Side-chain swaps in a minibinder against an Acinetobacter Arm DNA-binding domain

The surface covered by the binder spanned several strands, a helix and neighbouring loops of an Arm DNA-binding domain-containing protein from Acinetobacter. It mixed aromatic and aliphatic side chains with charged ones, and the 94-residue minibinder met it with its second and third helices.

Target sequence: MSLTEIKVRQAHCKEKTCFLSDEDGLSLKIEPNGRKSWSYRYTDPKTKKRRRIQLGLYPDLSLKKARQVRDDFRDNNFCFEKET

Starting binder sequence: PSAPERLLAELRRMRVKGMSHEDMIMLLHRLFRILKGMPPRVRRMLREMAMKIMQKLEKGNYSDETKREIIREMMELLRRILEMARRGEFSLHQ

Structure prediction before any mutation:
Amino acid sequence: MSLTEIKVRQAHCKEKTCFLSDEDGLSLKIEPNGRKSWSYRYTDPKTKKRRRIQLGLYPDLSLKKARQVRDDFRDNNFCFEKET
Amino acid sequence: PSAPERLLAELRRMRVKGMSHEDMIMLLHRLFRILKGMPPRVRRMLREMAMKIMQKLEKGNYSDETKREIIREMMELLRRILEMARRGEFSLHQ
């Protein structure tokens, strides 16, 4: 299920950090203090271990830009791999 | 100049003091946009260098010296691209 600008803007977490998933490894990390940041999860193409990289803070990094970064990382083989 | 030549020139002049994590991620994004335009064989040959850069950025608490090291590794990757193009292994397009 993909995010929308409205969902991102209105998202909040009451008691502990939560994540809202977009697609293909991108998620919005939301902290109880209201801080929102973009996280990208991918599979290390050599070791196959799951890894995560923080991309930046919302709204400085918009949903559109975060998706562009995810797409370019994915296209360079740093992909979020689901079970096959 | 080509996109790899432009980024290489920018990196050569860059000062790391005051650079944020987000600044470093945007440099990596620019590097990956350049790699995206490369033939699959070239991307494959450079994948390990790109992964090492990614792993350093994932740590998050890195000194100015580590930022300089990351930039040097990005520059080396770009130099490798330019050298392969100079040897005729593929053609650069902007």

All structures and binding effects described here came from computation, not experiment. Each variant was made from the incumbent, the best design up to that point, and compared with it. Swaps always refer to binder residues.

The first variant was M54->A, and its predicted consequence was much weaker binding. From the third helix, methionine had reached the target's Y42, I53, F73 and F78, whereas alanine touched only F78. Shortening the side chain probably left this hydrophobic patch poorly filled.

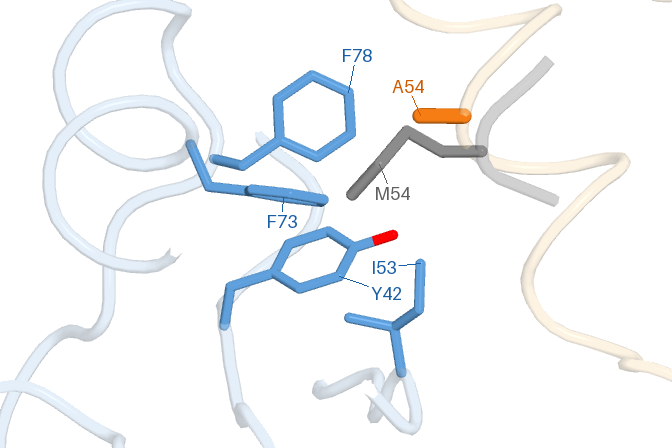
M54->A beside target Y42, I53, F73 and F78, with the old side chain in gray, the new one in orange and target residues in blue. These views use one predicted model apiece and draw its polar contacts as dashes; the description keeps to bonds found in a majority of the models.

The variant combining I25->M, F32->N, E48->P and E58->H seemed, in the model, to bind far less strongly than the incumbent. It could not be placed reliably on the target. The original residues had supplied nonpolar contacts and salt bridges to target K46 and R51, and proline may have disturbed the third helix, but no single swap could be blamed.

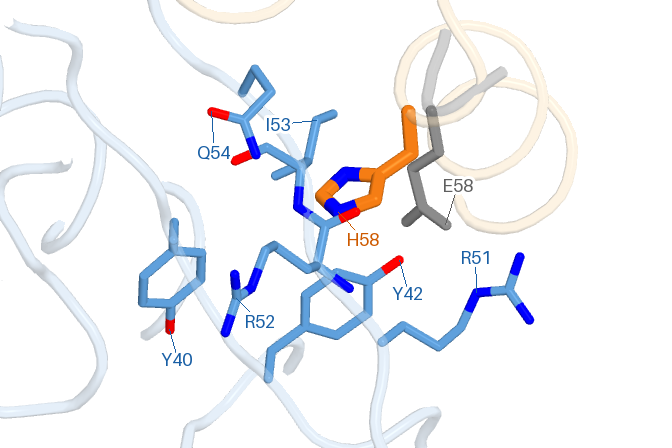
E58->H, laid onto the earlier design's pose, near target Y42, R51, R52 and I53.

Relative to the incumbent, R47->L made the predicted interaction neither stronger nor weaker. Arginine, on the third helix, had rested against target P45, while leucine met N76 and F80 instead. The positive charge appeared dispensable here.

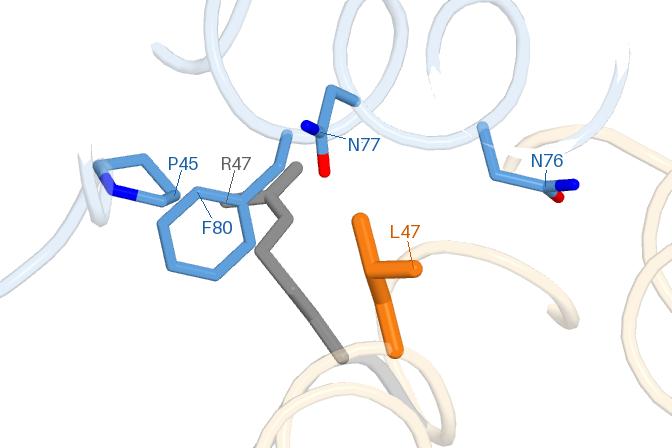
R47->L near target P45, N76 and F80.

With L28->G, the binder was expected to hold the target less avidly. Leucine on the second helix had lain against target F73, which glycine hardly reached. Binder I25 and L57 moved into contact with the ring, apparently without making up the loss. Glycine also tends to destabilise helices.

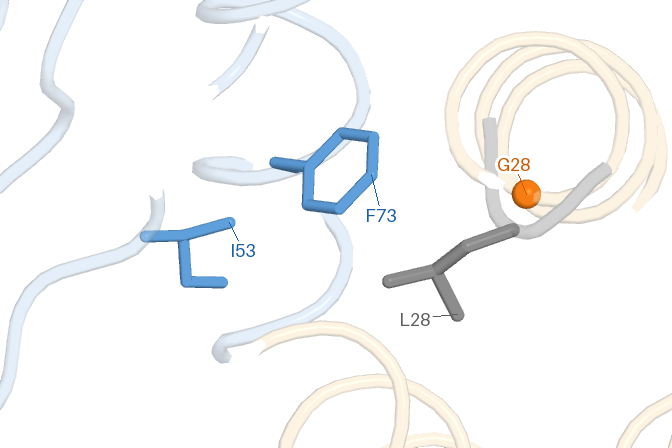
L28->G near target I53 and F73.

With E22->Q, predicted binding came out stronger than for the incumbent. This second-helix residue kept its contact with target G56 and added a hydrogen bond to the backbone of L57. An amide can donate such a bond where a carboxylate cannot, which may explain the gain, although binder R44 also acquired a salt bridge to target E83. This variant became the incumbent.

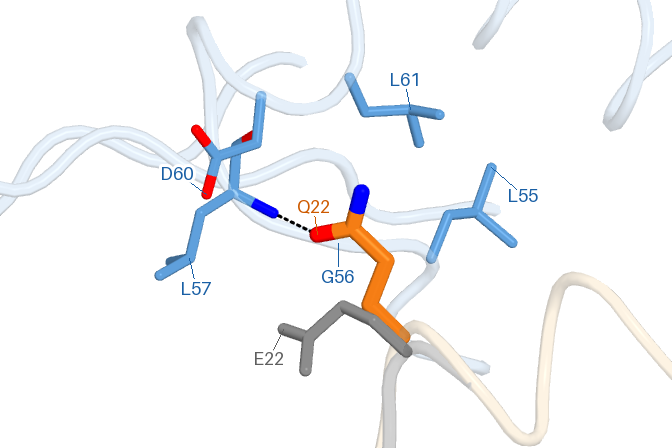
E22->Q near target G56, L57 and D60.

The predicted consequence of Q55->R was essentially unchanged binding. On the third helix, a hydrogen bond to target D44 became a salt bridge, but the new positive charge sat close to target R51. Attraction and repulsion may have cancelled, and the swap was not kept.

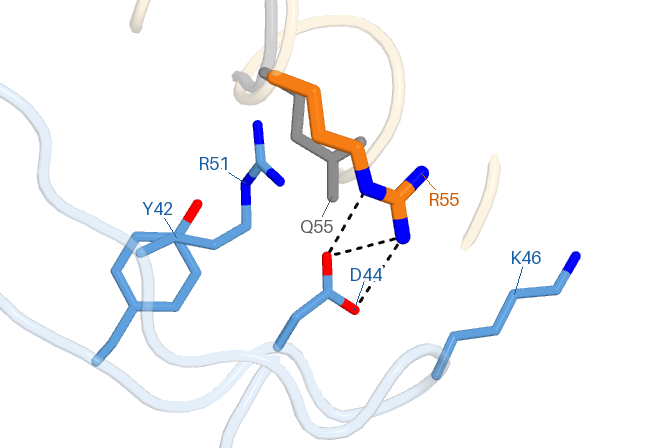
Q55->R near target D44 and R51.

The variant combining F32->A, R47->Q, A50->Y and Q55->R appeared, by prediction, to bind more strongly than the incumbent. A32, on the second helix, still touched target F73 and kept its backbone hydrogen bond to N76. Q47 bonded to the backbone of target N76, and Y50 leaned on that asparagine, where alanine had made no lasting contact. R55 again paired with target D44, and binder R43 gained a bond to the backbone of target D75. The smaller residue at 32 may have made room for the tyrosine, but the credit could not be divided. All four swaps were carried forward in the new incumbent.

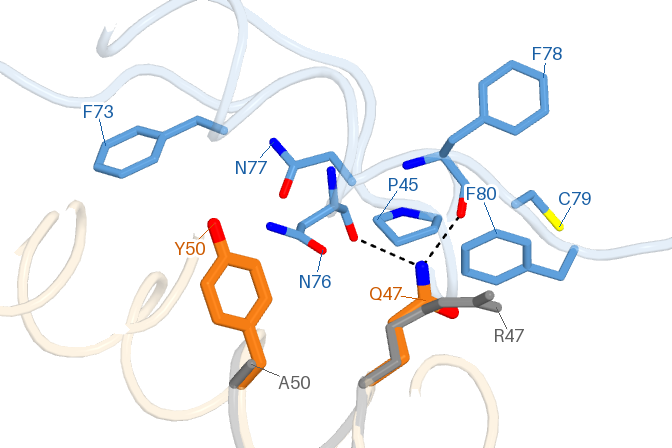
R47->Q and A50->Y near target P45, N76 and F80.

Relative to this incumbent, Q22->S, M51->Y, R55->E and E73->Q together made the predicted interaction much weaker. Serine lost the contacts with target G56 and L57, and E55 exchanged the salt bridge with target D44 for one with R51. Y51 added hydrogen bonds to target N76 and N77, while binder position 73 stayed clear of the interface. The new polar contacts evidently did not offset the cost, whose source was not isolated.

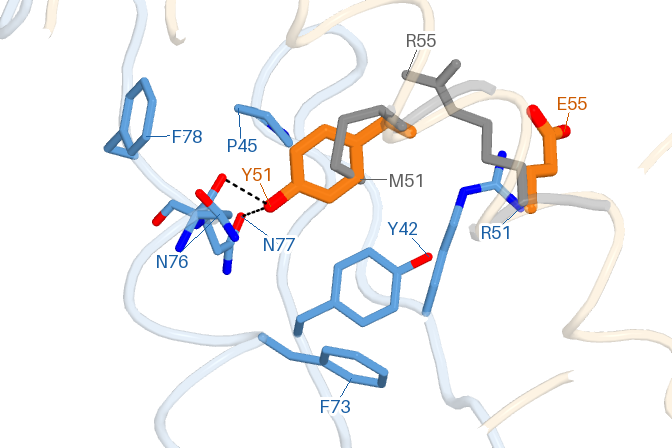
M51->Y and R55->E near target Y42, R51, N76 and N77.

With H29->F, the binder was expected to bind far less avidly. Histidine on the second helix had touched target V69, D72 and F73 and hydrogen-bonded to D72. Phenylalanine lost that bond and left F73 for K65 and Q68. A ring with no polar atoms probably made a poor neighbour for the aspartate.

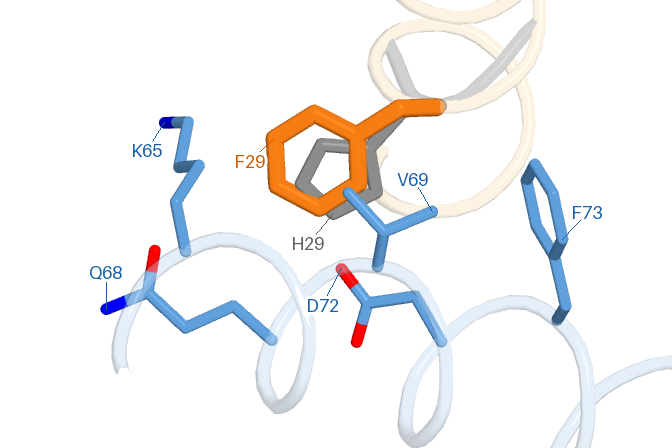
H29->F near target K65, Q68, V69, D72 and F73.

With M51->L, predicted binding came out about equal to the incumbent's. Methionine on the third helix had touched target Y42, P45 and N77, and leucine settled against P45 and K46. Binder E48 lost its salt bridge to target K46 with no evident net penalty, suggesting some latitude in this region. Methionine was retained.

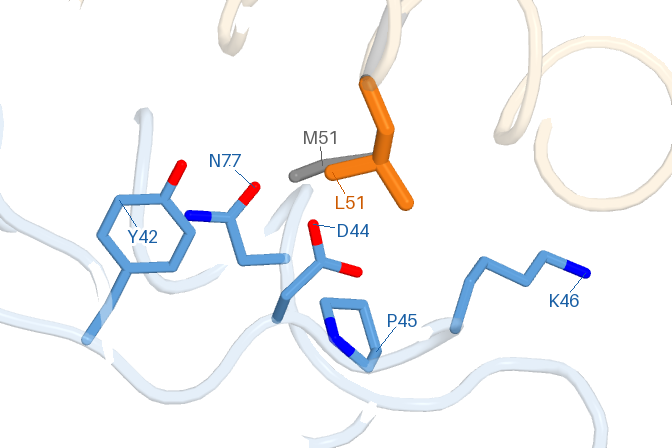
M51->L near target Y42, P45, K46 and N77.

For H29->I, Y50->L, M54->T and R55->Y in combination, the predicted consequence was weaker binding. The binder shifted on the target. I29 could not hydrogen-bond to target D72, Y55 could not form the salt bridge to D44, and both L50 and T54 ended up against target F78, with T54 giving up Y40, Y42, I53 and F73. The result agreed with the earlier single swaps at 29 and 54, without separating their effects.

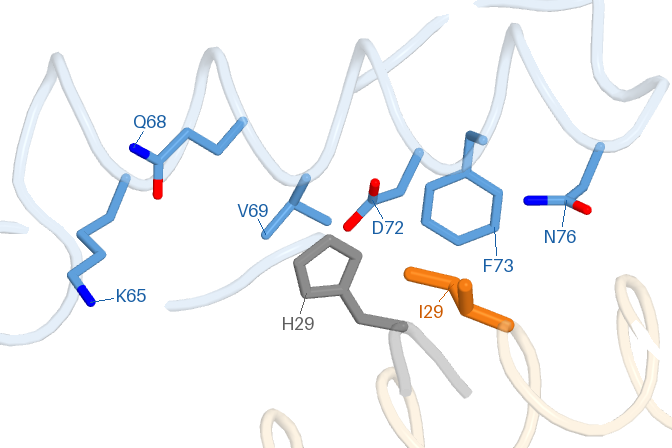
H29->I near target V69, D72 and F73.

The L28->R variant seemed, in the model, to bind far less strongly than the incumbent. No trustworthy arrangement of the complex emerged, so the arginine's contacts were unknown. Taken with the glycine result, this suggested that the site against target F73 needed nonpolar bulk and could not readily bury a charge.

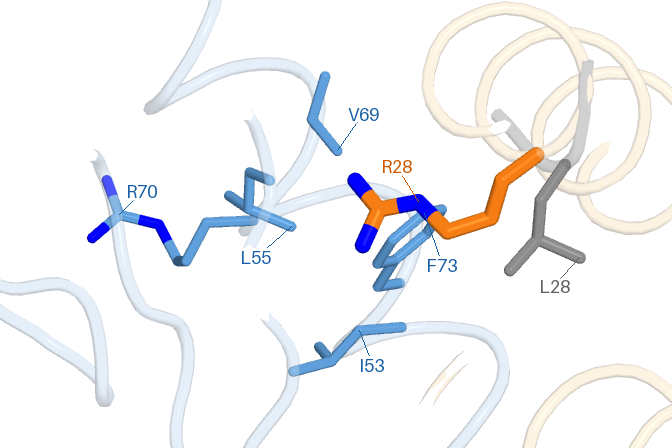
L28->R, laid onto the earlier design's pose, near target I53, V69, R70 and F73.

Relative to the incumbent, R44->K left the predicted interaction about as strong. Arginine on the third helix had touched target F80 and formed a salt bridge with E83, whereas lysine only grazed F80. That bridge apparently contributed little, and arginine stayed.

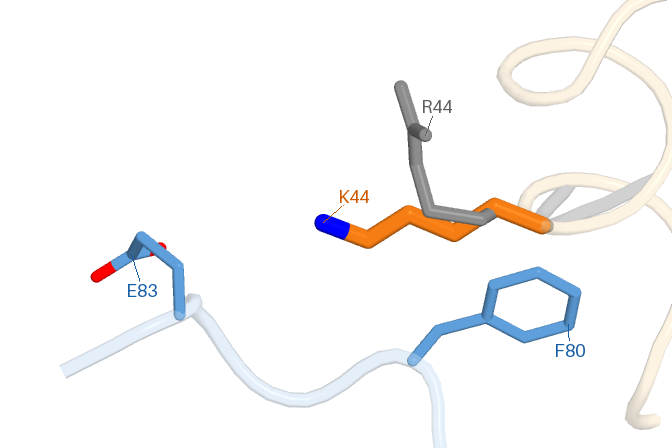
R44->K near target F80 and E83.

With K36->F, the binder was expected to bind less avidly. Phenylalanine on the second helix kept the contact with target D75 but lost lysine's salt bridge to D72, and binder R43 lost its hydrogen bonds to target D75 and N76. This acidic stretch of the target's helix probably suited a positive charge better than a ring.

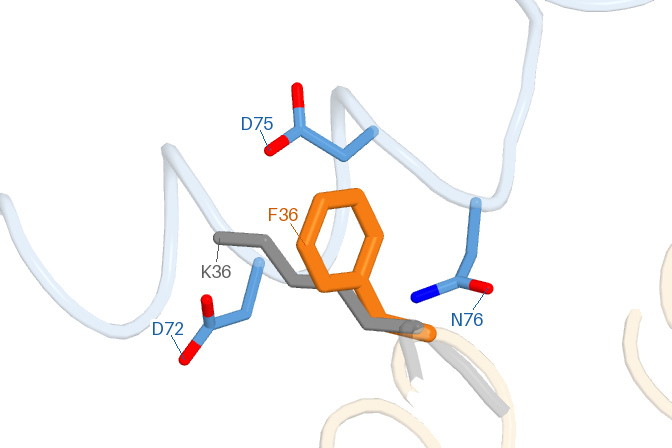
K36->F near target D72, D75 and N76.

With E58->Q, predicted binding came out level with the incumbent's. On the third helix, glutamine gave up the salt bridge to target R51 and the hydrogen bond to Y42, but stayed against R51 and I53 and bonded to the backbone of R52. The new bond may have compensated for the lost ones. The incumbent kept its glutamate.

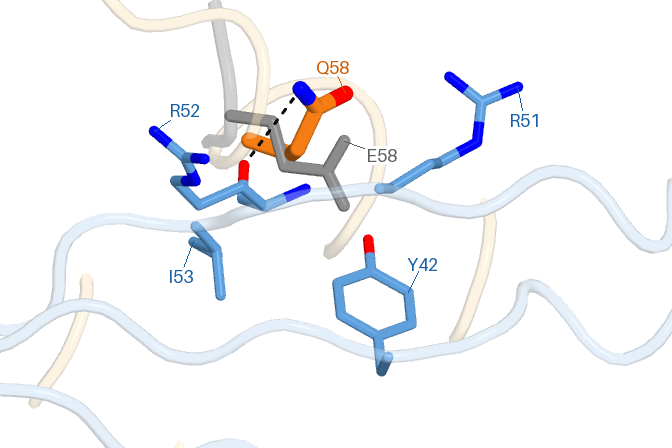
E58->Q near target Y42, R51, R52 and I53.

The predicted consequence of Y50->V was weaker binding. Valine no longer reached target N76, and binder I25 and H29 lost contact with target F73. The tyrosine may thus have steadied the surrounding interface, though valine's poor fit to helices could also have mattered.

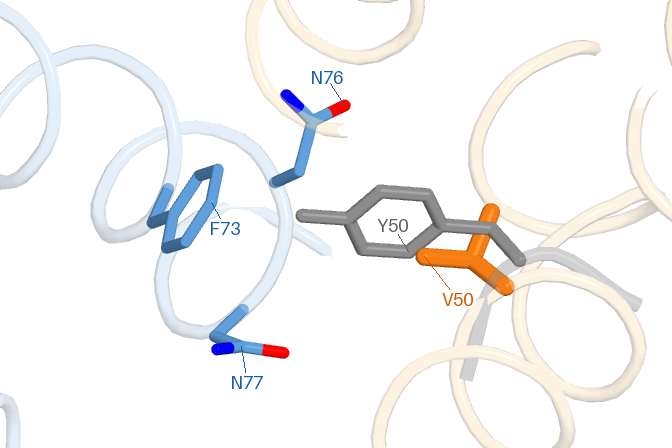
Y50->V near target F73, N76 and N77.

The best design overall therefore carried E22->Q, F32->A, R47->Q, A50->Y and Q55->R. It was predicted to bind much more strongly than the starting design, and its interface was modelled with confidence.

Final binder sequence: PSAPERLLAELRRMRVKGMSHQDMIMLLHRLARILKGMPPRVRRMLQEMYMKIMRKLEKGNYSDETKREIIREMMELLRRILEMARRGEFSLHQ

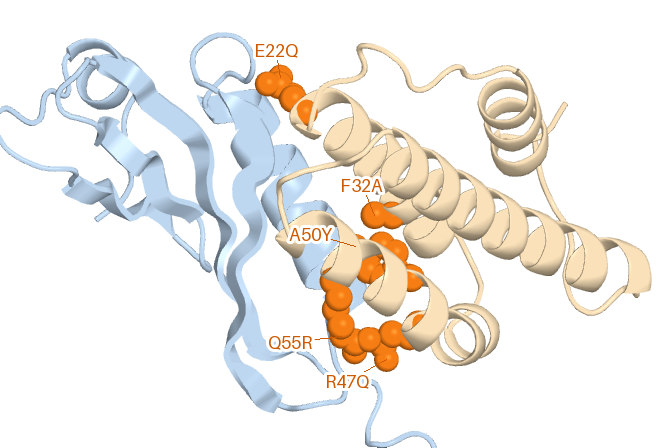
The final complex, with the target in pale blue, the binder in pale orange and the side chains that differ from the start as orange spheres.

Taken together, the predictions favoured substantial nonpolar side chains over the target's Y42, I53 and F73, supplied by binder M54 and L28, with I25 alongside. Around this centre they favoured histidine at binder position 29 and lysine at 36 to engage target D72, glutamine at 22 to bond with the backbone of target L57, and tyrosine at 50 against target N76. Binder positions 44, 47, 51, 55 and 58 each tolerated a substitute, so a salt bridge gained or lost was not in itself a guide to predicted affinity. The changes to avoid were stripping the side chain back at 28 or 54, placing a charge at 28, shrinking 50 to valine, and replacing the polar partners of target D72 with hydrophobic residues.